Client: The target is a STY0301 family protein from Enterobacteriaceae.

Target sequence: MEGTMMRFPVLLLSGVALFYAQNVSAWEVTCPVFVETEPYTAVLKSFVQPQWRVSPRQEPRQWLTHISITQDKPENFGDQKPEMKKIKQETWLIWNTEGATAKESDRYWFSCIYSYGLVWLSQPVPVNTHSCKTLYFDEPPREKTVSLICE

Starting minibinder: MVDVDELVSRMDLEGFTPEEIEQVKEDIREILKAAEEIGFKPVHANAVAQKSDDPNAYAVNLILTTEDGNQKFARIARYNGKSAMLLQKVRR

Co-folded model of the target and the binder:
């Protein structure tokens, strides 16, 4: 039982192994519960008779009412429909975010939306995100914390 | 209940094509059907539309009101032939 062992130098392909170390890191963003605005006066698109005055809005605090995931920036109205899943005692909204391409207009954005659309705080979801989720709510959360968790 | 043709006739739809106006009517009918499926039966609605030409997209926001005064906020957005909608209780 004597086999001739051929010794070959081991070719170094070790650079490939480093790519496995990447990650799944959760990206979590929490909406501000409210934002504050300076008093402001609307600029009207159409003429009104001179006896009318556009009075400034004096309510400085705008409360979070809902959130959205959009394809492209939110002003392009690419709202994405989530799936609703019950997990244990909780209901979750889940977006599949795998559909992005290298094209910027295919990138997903997260928005926190205040006063039924008066103010949008928006940021892009990281590239290579597979899904995003949030706890479901069917009415404005007021003081409750709202977070998006993406992975 | 809500007369969709009447509602749409009083909306500012500047920049919408006739085909898009018909799609807006269909979208509103779909959200009204969704509301009815959860037992919410509006008798009045007010709506505002916004349009983008590049990309070709639009959104419609609605306040739906029942006979006893309960309200829901609704939003319909359409982008690349796909739509999404939201119904949410309005807090008082």
């Amino acid at each position: 039982m004597e086999g001739t062992m051929m010794r070959f130098p081991v070719l170094l392909l070790s650079g490939v192994a480093l790519f496995y170390a990447q990650n799944v890191s959760a990206w979590e963003v929490t909406c501000p519960v409210f934002v504050e605005t300076e008093p402001y006066t609307a600029v009207l698109k159409s003429f009104v008779q001179p006896q009318w005055r556009v009075s400034p809005r004096q309510e400085p605090r705008q409360w979070l009412t809902h959130i959205s995931i959009t394809q492209d920036k939110p002003e392009n109205f690419g709202d994405q429909k989530p799936e609703m899943k019950k997990i244990k005692q909780e209901t979750w909204l889940i977006w599949n975010t795998e559909g992005a391409t290298a094209k910027e207009s295919d990138r997903y954005w997260f928005s926190c939306i205040y006063s039924y659309g008066l103010v949008w705080l928006s940021q892009p979801v990281p590239v290579n995100t597979h899904s995003c989720k949030t706890l479901y709510f069917d009415e404005p959360p007021r003081e409750k914390t709202v977070s998006l968790i993406c992975e | 209940m809500v007369d969709v043709d009447e509602l749409v006739s009083r909306m500012d739809l500047e920049g919408f094509t006739p085909e898009e106006i018909e799609q807006v009517k269909e979208d509103i009918r779909e959200i009204l059907k969704a509301a009815e499926e959860i037992g919410f039966k509006p008798v009045h609605a007010n709506a505002v539309a916004q349009k983008s030409d590049d990309p070709n997209a639009y959104a419609v926001n609605l306040i739906l009101t029942t006979e006893d005064g309960n309200q829901k906020f609704a939003r319909i957005a359409r982008y690349n032939g796909k739509s999404a909608m939201l119904l949410q209780k309005v807090r008082r």

Consultant: All structures and binding effects here are model predictions, and experiments might show something different.

Client: Should changing the binder's aspartate 54 to lysine be avoided?

Consultant: No, it boosts predicted binding. In this binder loop, Asp54 only grazes target Asn76, whereas Lys54 rests against it. Binder Ser52 and Tyr79 gain hydrogen bonds to target Asn76 and Asp72 respectively, although binder Pro55 and Ala57 lose contacts. Replacing a negative charge may suit this acidic target loop. This mutant becomes the parent, the design that edits build on.

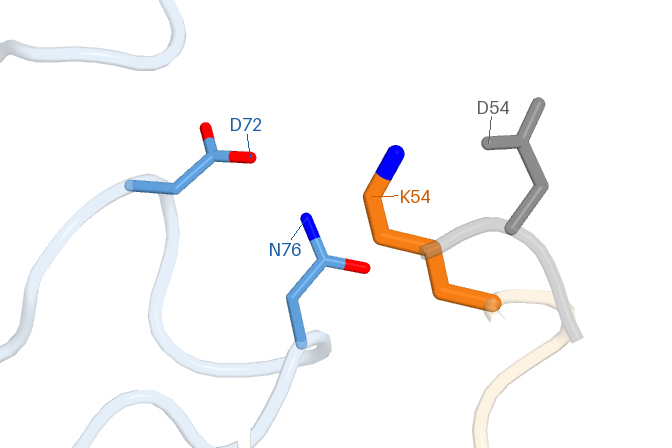
Aspartate 54 to lysine, with the old side chain gray, the new one orange, and target Asp72 and Asn76 blue. Here and below, any dashes link polar atoms that lie close in one sampled model; the text follows the consensus of the predictions, so the two can differ.

Client: Does lysine 54 to aspartate, with lysine 89 to arginine, give the target a stronger partner than the parent?

Consultant: No, a weaker one is predicted, so the parent stays. Binder position 54 loses target Asn76, and binder Tyr79 loses its hydrogen bond to target Asp72. On the binder's fourth strand, Arg89 keeps the backbone hydrogen bond to target Asp138 but moves its salt bridge to Glu139. Undoing the earlier gain could be explanation enough.

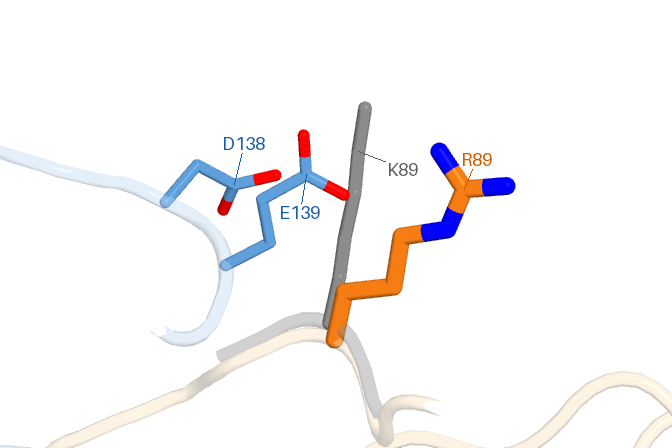
Lysine 89 to arginine, beside target Asp138 and Glu139.

Client: Pick the word for binding with tyrosine 79 to tryptophan plus lysine 89 to arginine: stronger or weaker?

Consultant: Weaker, as modelled, and neither edit is kept. The binder's Trp79 lacks tyrosine's hydroxyl and loses the hydrogen bond to target Asp72, along with contact to Asn76. Binder Arg89 loses both the backbone bond and the salt bridge to target Asp138. Either edit could be responsible.

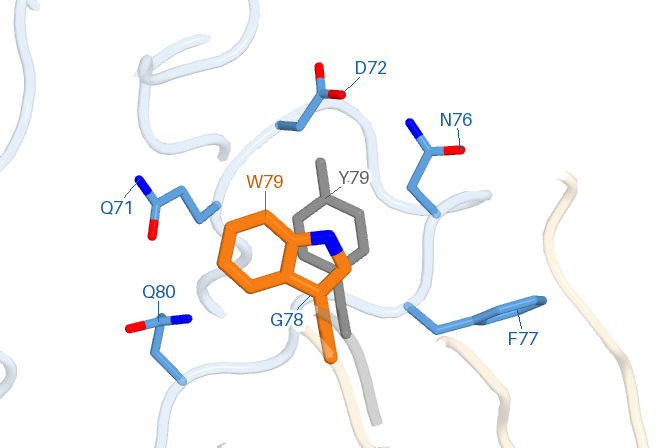
Tyrosine 79 to tryptophan, among target Gln71, Asp72, Asn76, Phe77 and Gly78.

Client: Is alanine 84 to phenylalanine, with lysine 89 to asparagine, likely to harm binding?

Consultant: No, it is predicted to be about neutral, and the parent stands. On the binder's fourth strand, Phe84 meets target Asp79, Gln80 and Lys81, just as alanine does. Binder Asn89 gives up the salt bridge to target Asp138 but retains the backbone bond. The effects may be small or may cancel.

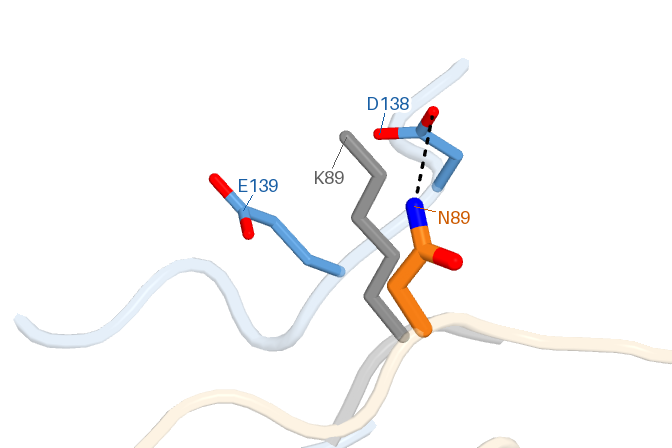
Lysine 89 to asparagine, next to target Asp138 and Glu139.

Client: Summarise the binding consequence of arginine 92 to aspartate.

Consultant: Computed binding is essentially unaltered, so the edit is set aside. With either side chain, the binder's terminal residue hydrogen-bonds through its backbone to target Arg142, which probably explains why reversing the charge matters so little.

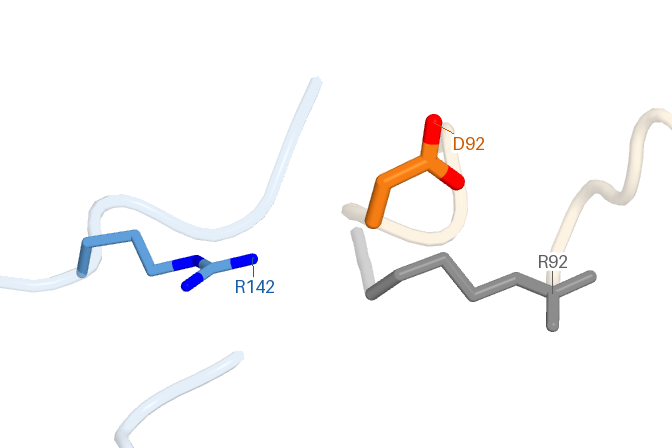
Arginine 92 to aspartate, near target Arg142.

Client: Is leucine 86 to phenylalanine, with glutamine 88 to isoleucine, an upgrade?

Consultant: Yes, a predicted upgrade, and both edits to the binder's fourth strand carry forward. Phe86 lies against target His66, as leucine does. Binder Ile88 gives up glutamine's hydrogen bond to the backbone of target Thr65, but adds target Phe137 to its contacts with Asp138, Glu139 and Pro140. Nonpolar packing may be worth more here than that bond, though the two edits cannot be separated.

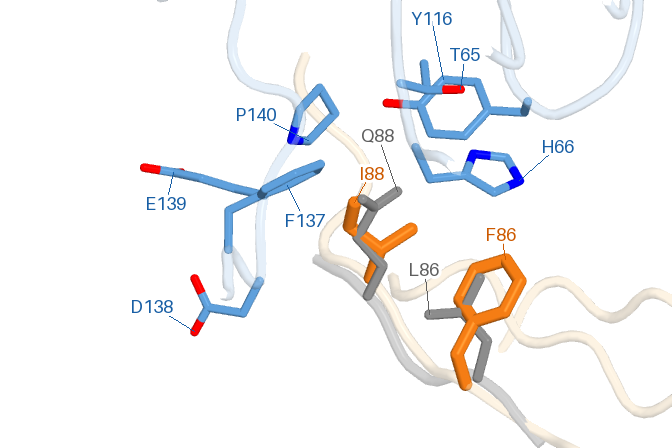
Glutamine 88 to isoleucine and leucine 86 to phenylalanine, with target Thr65, His66, Phe137 and Pro140.

Client: Should serine 52 to tryptophan, with lysine 89 to tryptophan, be avoided?

Consultant: Yes, predicted binding drops sharply, and the parent stays. In the parent, loop residue Ser52 touches target Phe77, and Lys89 pairs with the backbone of target Asp138. The mutant cannot be placed reliably on the target, so its contacts are unknown. Crowding by a bulky ring is one possibility.

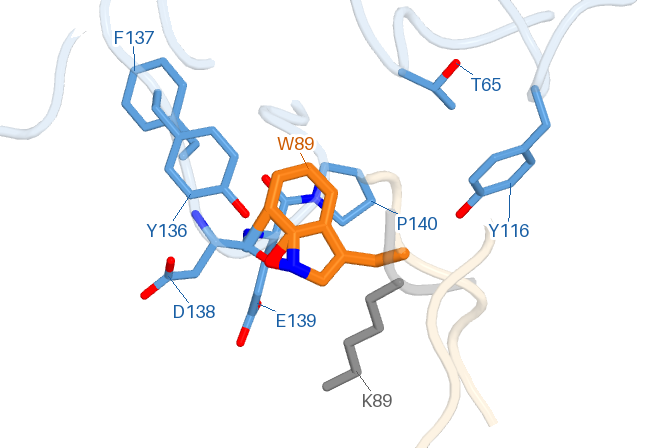
Lysine 89 to tryptophan, with target Tyr116 and the stretch from Tyr136 to Pro140.

Client: Does arginine 75 to methionine, with alanine 84 to threonine, make a stronger partner?

Consultant: No, a far weaker one is expected, and both edits are dropped. The parent's Arg75, on the third strand, forms a salt bridge with target Asp79 and leans on Trp120, while binder Ala84 meets target Asp79 through Lys81. Methionine cannot supply that charge pairing, a plausible cause, but no dependable bound structure emerges and threonine may contribute.

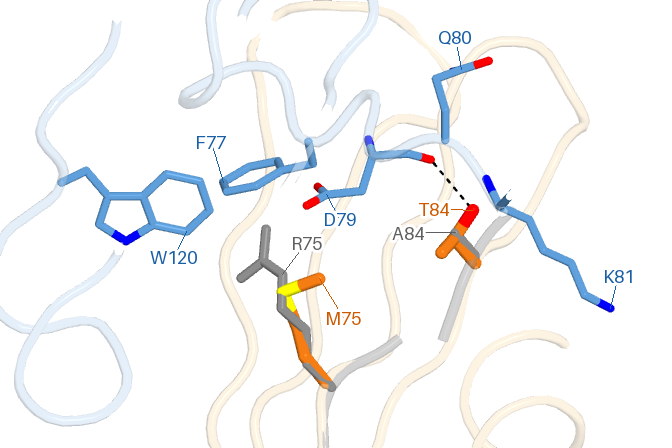
Alanine 84 to threonine and arginine 75 to methionine, around target Asp79, Gln80, Lys81 and Trp120.

Client: Which word fits binding with asparagine 80 to arginine: stronger or weaker?

Consultant: Stronger, by prediction, making this mutant the parent. The binder's loop residue Asn80 hardly reaches target Gln71. Arg80 instead hydrogen-bonds to the backbone and side chain of target Ser105 and forms a salt bridge with Asp106. Its length and positive charge appear to bring this target helix within reach, outweighing binder Tyr79's lost contact with target Gln71.

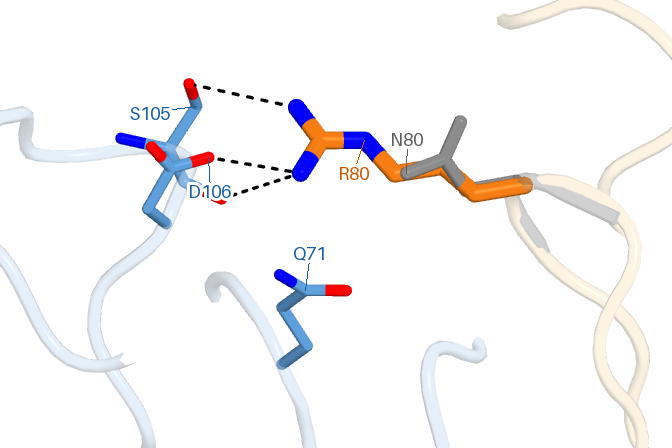
Asparagine 80 to arginine, with target Gln71, Ser105 and Asp106.

Client: Is arginine 80 to histidine, with isoleucine 88 to lysine, likely to be harmful?

Consultant: Yes, it is predicted to be very harmful, so the parent holds. The binder's shorter His80 loses the bonds to target Ser105 and Asp106 and only brushes Gln71. Binder Lys88 meets target His66 and bonds to the backbone of Phe137, but abandons isoleucine's packing across target Tyr116 and Phe137 through Pro140. Both losses probably matter, and a new salt bridge from binder Lys54 to target Asp72 does not compensate.

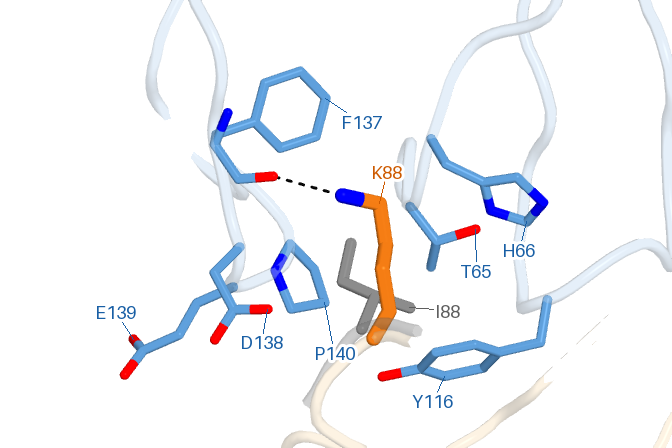
Isoleucine 88 to lysine, among target His66, Tyr116 and Phe137 through Pro140.

Client: Sum up what phenylalanine 73 to methionine does to binding.

Consultant: Modelled binding is reduced, and the parent is retained. On the binder's third strand, Phe73 sits against target His66 and Tyr116, whereas Met73 makes no steady contact here. Binder Phe86 shifts from target His66 to Asp79, and binder Ala84 and Ile88 lose target Gln80 and Phe137 respectively. In this setting, a flexible chain may support the surrounding packing less well than a ring.

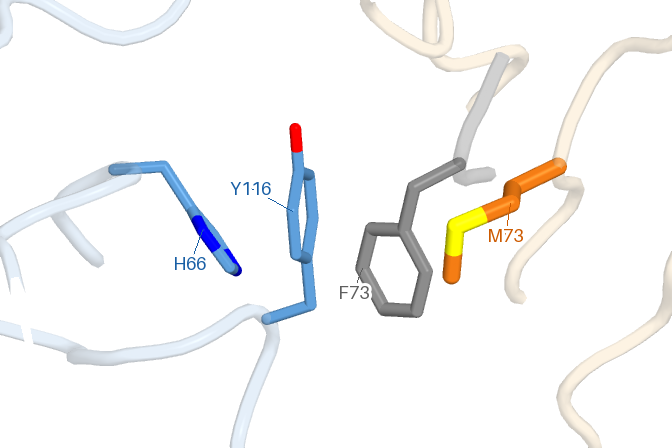
Phenylalanine 73 to methionine, beside target His66 and Tyr116.

Client: Is tyrosine 79 to threonine, with isoleucine 88 to glutamine, an upgrade?

Consultant: No, a large predicted downgrade, and neither edit is kept. The binder's short Thr79 touches only target Phe77, losing Asn76, Gly78 and the hydrogen bond to Asp72. Binder Gln88 regains its bond to the backbone of target Thr65 but loses Tyr116, Phe137 and Asp138. Thinner packing at both sites is the likely cost.

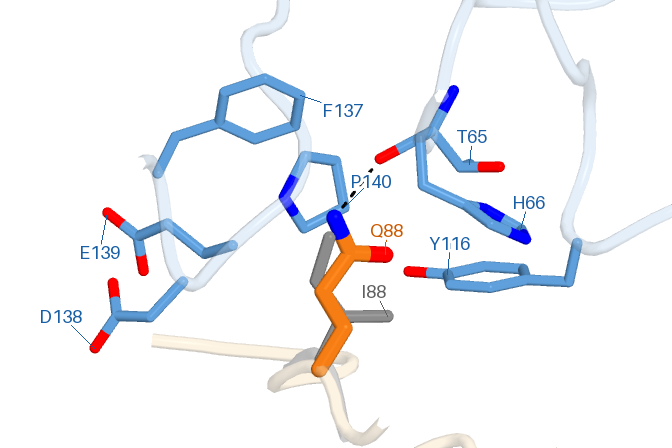
Isoleucine 88 to glutamine, with target Thr65, Tyr116 and Phe137 through Pro140.

Client: Should phenylalanine 73 to methionine, with alanine 84 to leucine, be avoided?

Consultant: No, the pair improves predicted binding, and both edits are kept. Binder Met73 now holds phenylalanine's contacts with target His66 and Tyr116. Binder Leu84 merely skims target Lys81, giving up alanine's contacts with Asp79 and Gln80. Meanwhile binder Ser83 bonds to the backbone of target Asp79, and binder Arg75 and Met85 settle against that residue. Binder Arg75, Tyr79 and Phe86 lose target Trp120, Phe77 and His66 respectively.

Since methionine alone fares worse, leucine appears to make the difference, perhaps by reseating the strand. Its own contacts do not explain the gain.

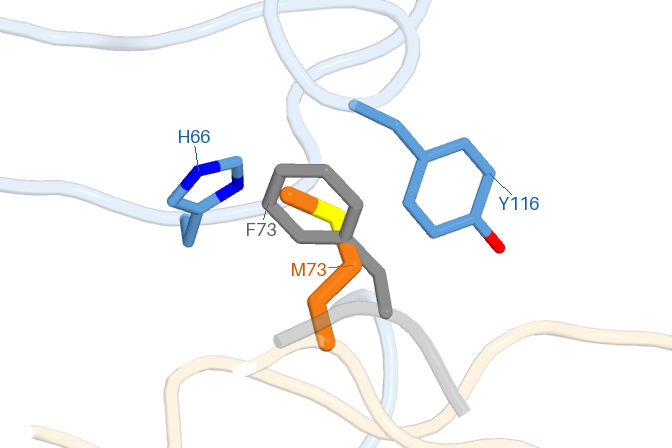
Phenylalanine 73 to methionine, with target His66 and Tyr116.

Client: Does serine 52 to isoleucine, with alanine 59 to valine, give the target a stronger partner?

Consultant: No, a much weaker one is predicted, leaving the parent in place. The parent's Ser52 hydrogen-bonds to target Asn76, and both it and Ala59, on the second strand, touch target Phe77. The edits remove a hydroxyl and add branched bulk that may crowd that ring, but the mutant's placement is too uncertain to tell.

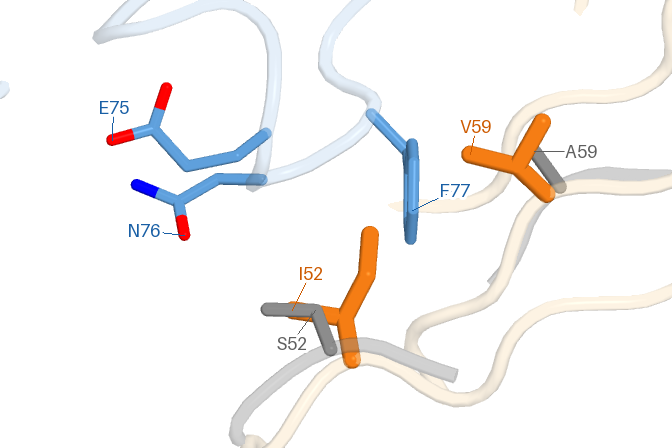
Serine 52 to isoleucine and alanine 59 to valine, laid onto the parent's pose beside target Glu75, Asn76 and Phe77.

Client: With serine 52 to asparagine and tyrosine 79 to leucine, is binding stronger or weaker?

Consultant: Far weaker, as computed, and the parent stays. Its Ser52 and Tyr79 hydrogen-bond to target Asn76 and Asp72 respectively. Leucine's side chain cannot make such a bond, and asparagine may fit poorly in serine's space. With no trustworthy bound arrangement, both explanations remain inferences.

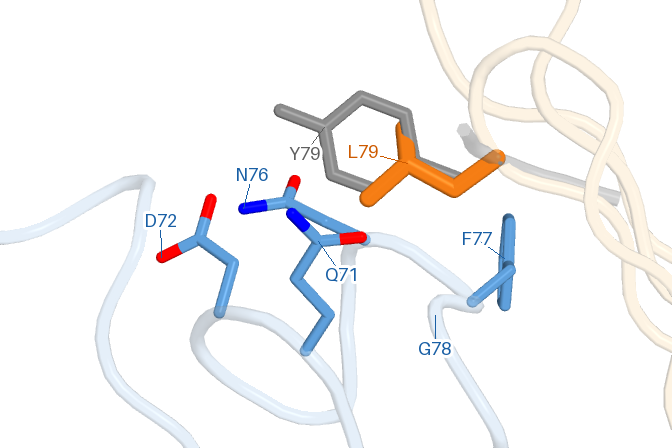
Tyrosine 79 to leucine, among target Asp72, Asn76, Phe77 and Gly78.

Client: Which design ranks best overall?

Consultant: The one combining aspartate 54 to lysine, phenylalanine 73 to methionine, asparagine 80 to arginine, alanine 84 to leucine, leucine 86 to phenylalanine and glutamine 88 to isoleucine. It is predicted to bind far better than the start, with a confidently modelled interface.

Its sequence: MVDVDELVSRMDLEGFTPEEIEQVKEDIREILKAAEEIGFKPVHANAVAQKSDKPNAYAVNLILTTEDGNQKMARIARYRGKSLMFLIKVRR

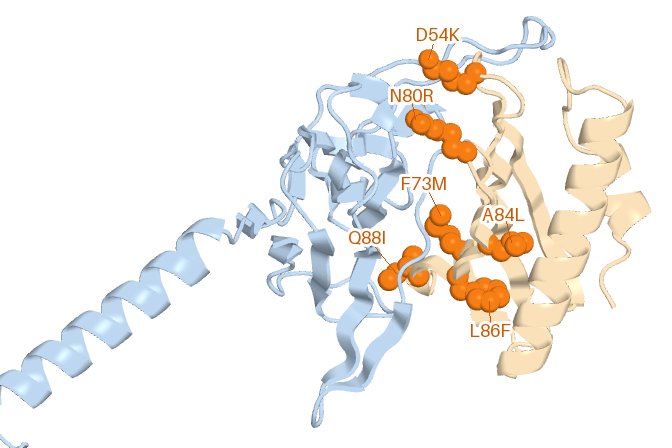
The whole final complex, with the target pale blue, the binder pale orange and side chains that differ from the start as orange spheres.

Client: What does this target want from a binder?

Consultant: Around target Asp72 through Asp79, the predictions favor a binder with Lys54 against target Asn76, Tyr79 offering its hydroxyl to target Asp72, and Arg75 pairing with target Asp79. The binder's small Ser52 and Ala59 seem to leave room for target Phe77, and a long, positive Arg80 reaches target Ser105 and Asp106.

Along target Phe137 through Pro140, they favor the binder's nonpolar Ile88, introduced together with Phe86, and backbone pairing from position 89. Binder position 73 supplies a hydrophobic side chain for target His66 and Tyr116, with methionine favored only alongside Leu84. Binder position 92 tolerates either charge.

The predictions disfavor mutants that enlarge binder Ser52, replace its Tyr79, Arg75 or Arg80, make position 88 polar, or put arginine or tryptophan at 89. Those warnings come from paired edits, so each position's share is uncertain.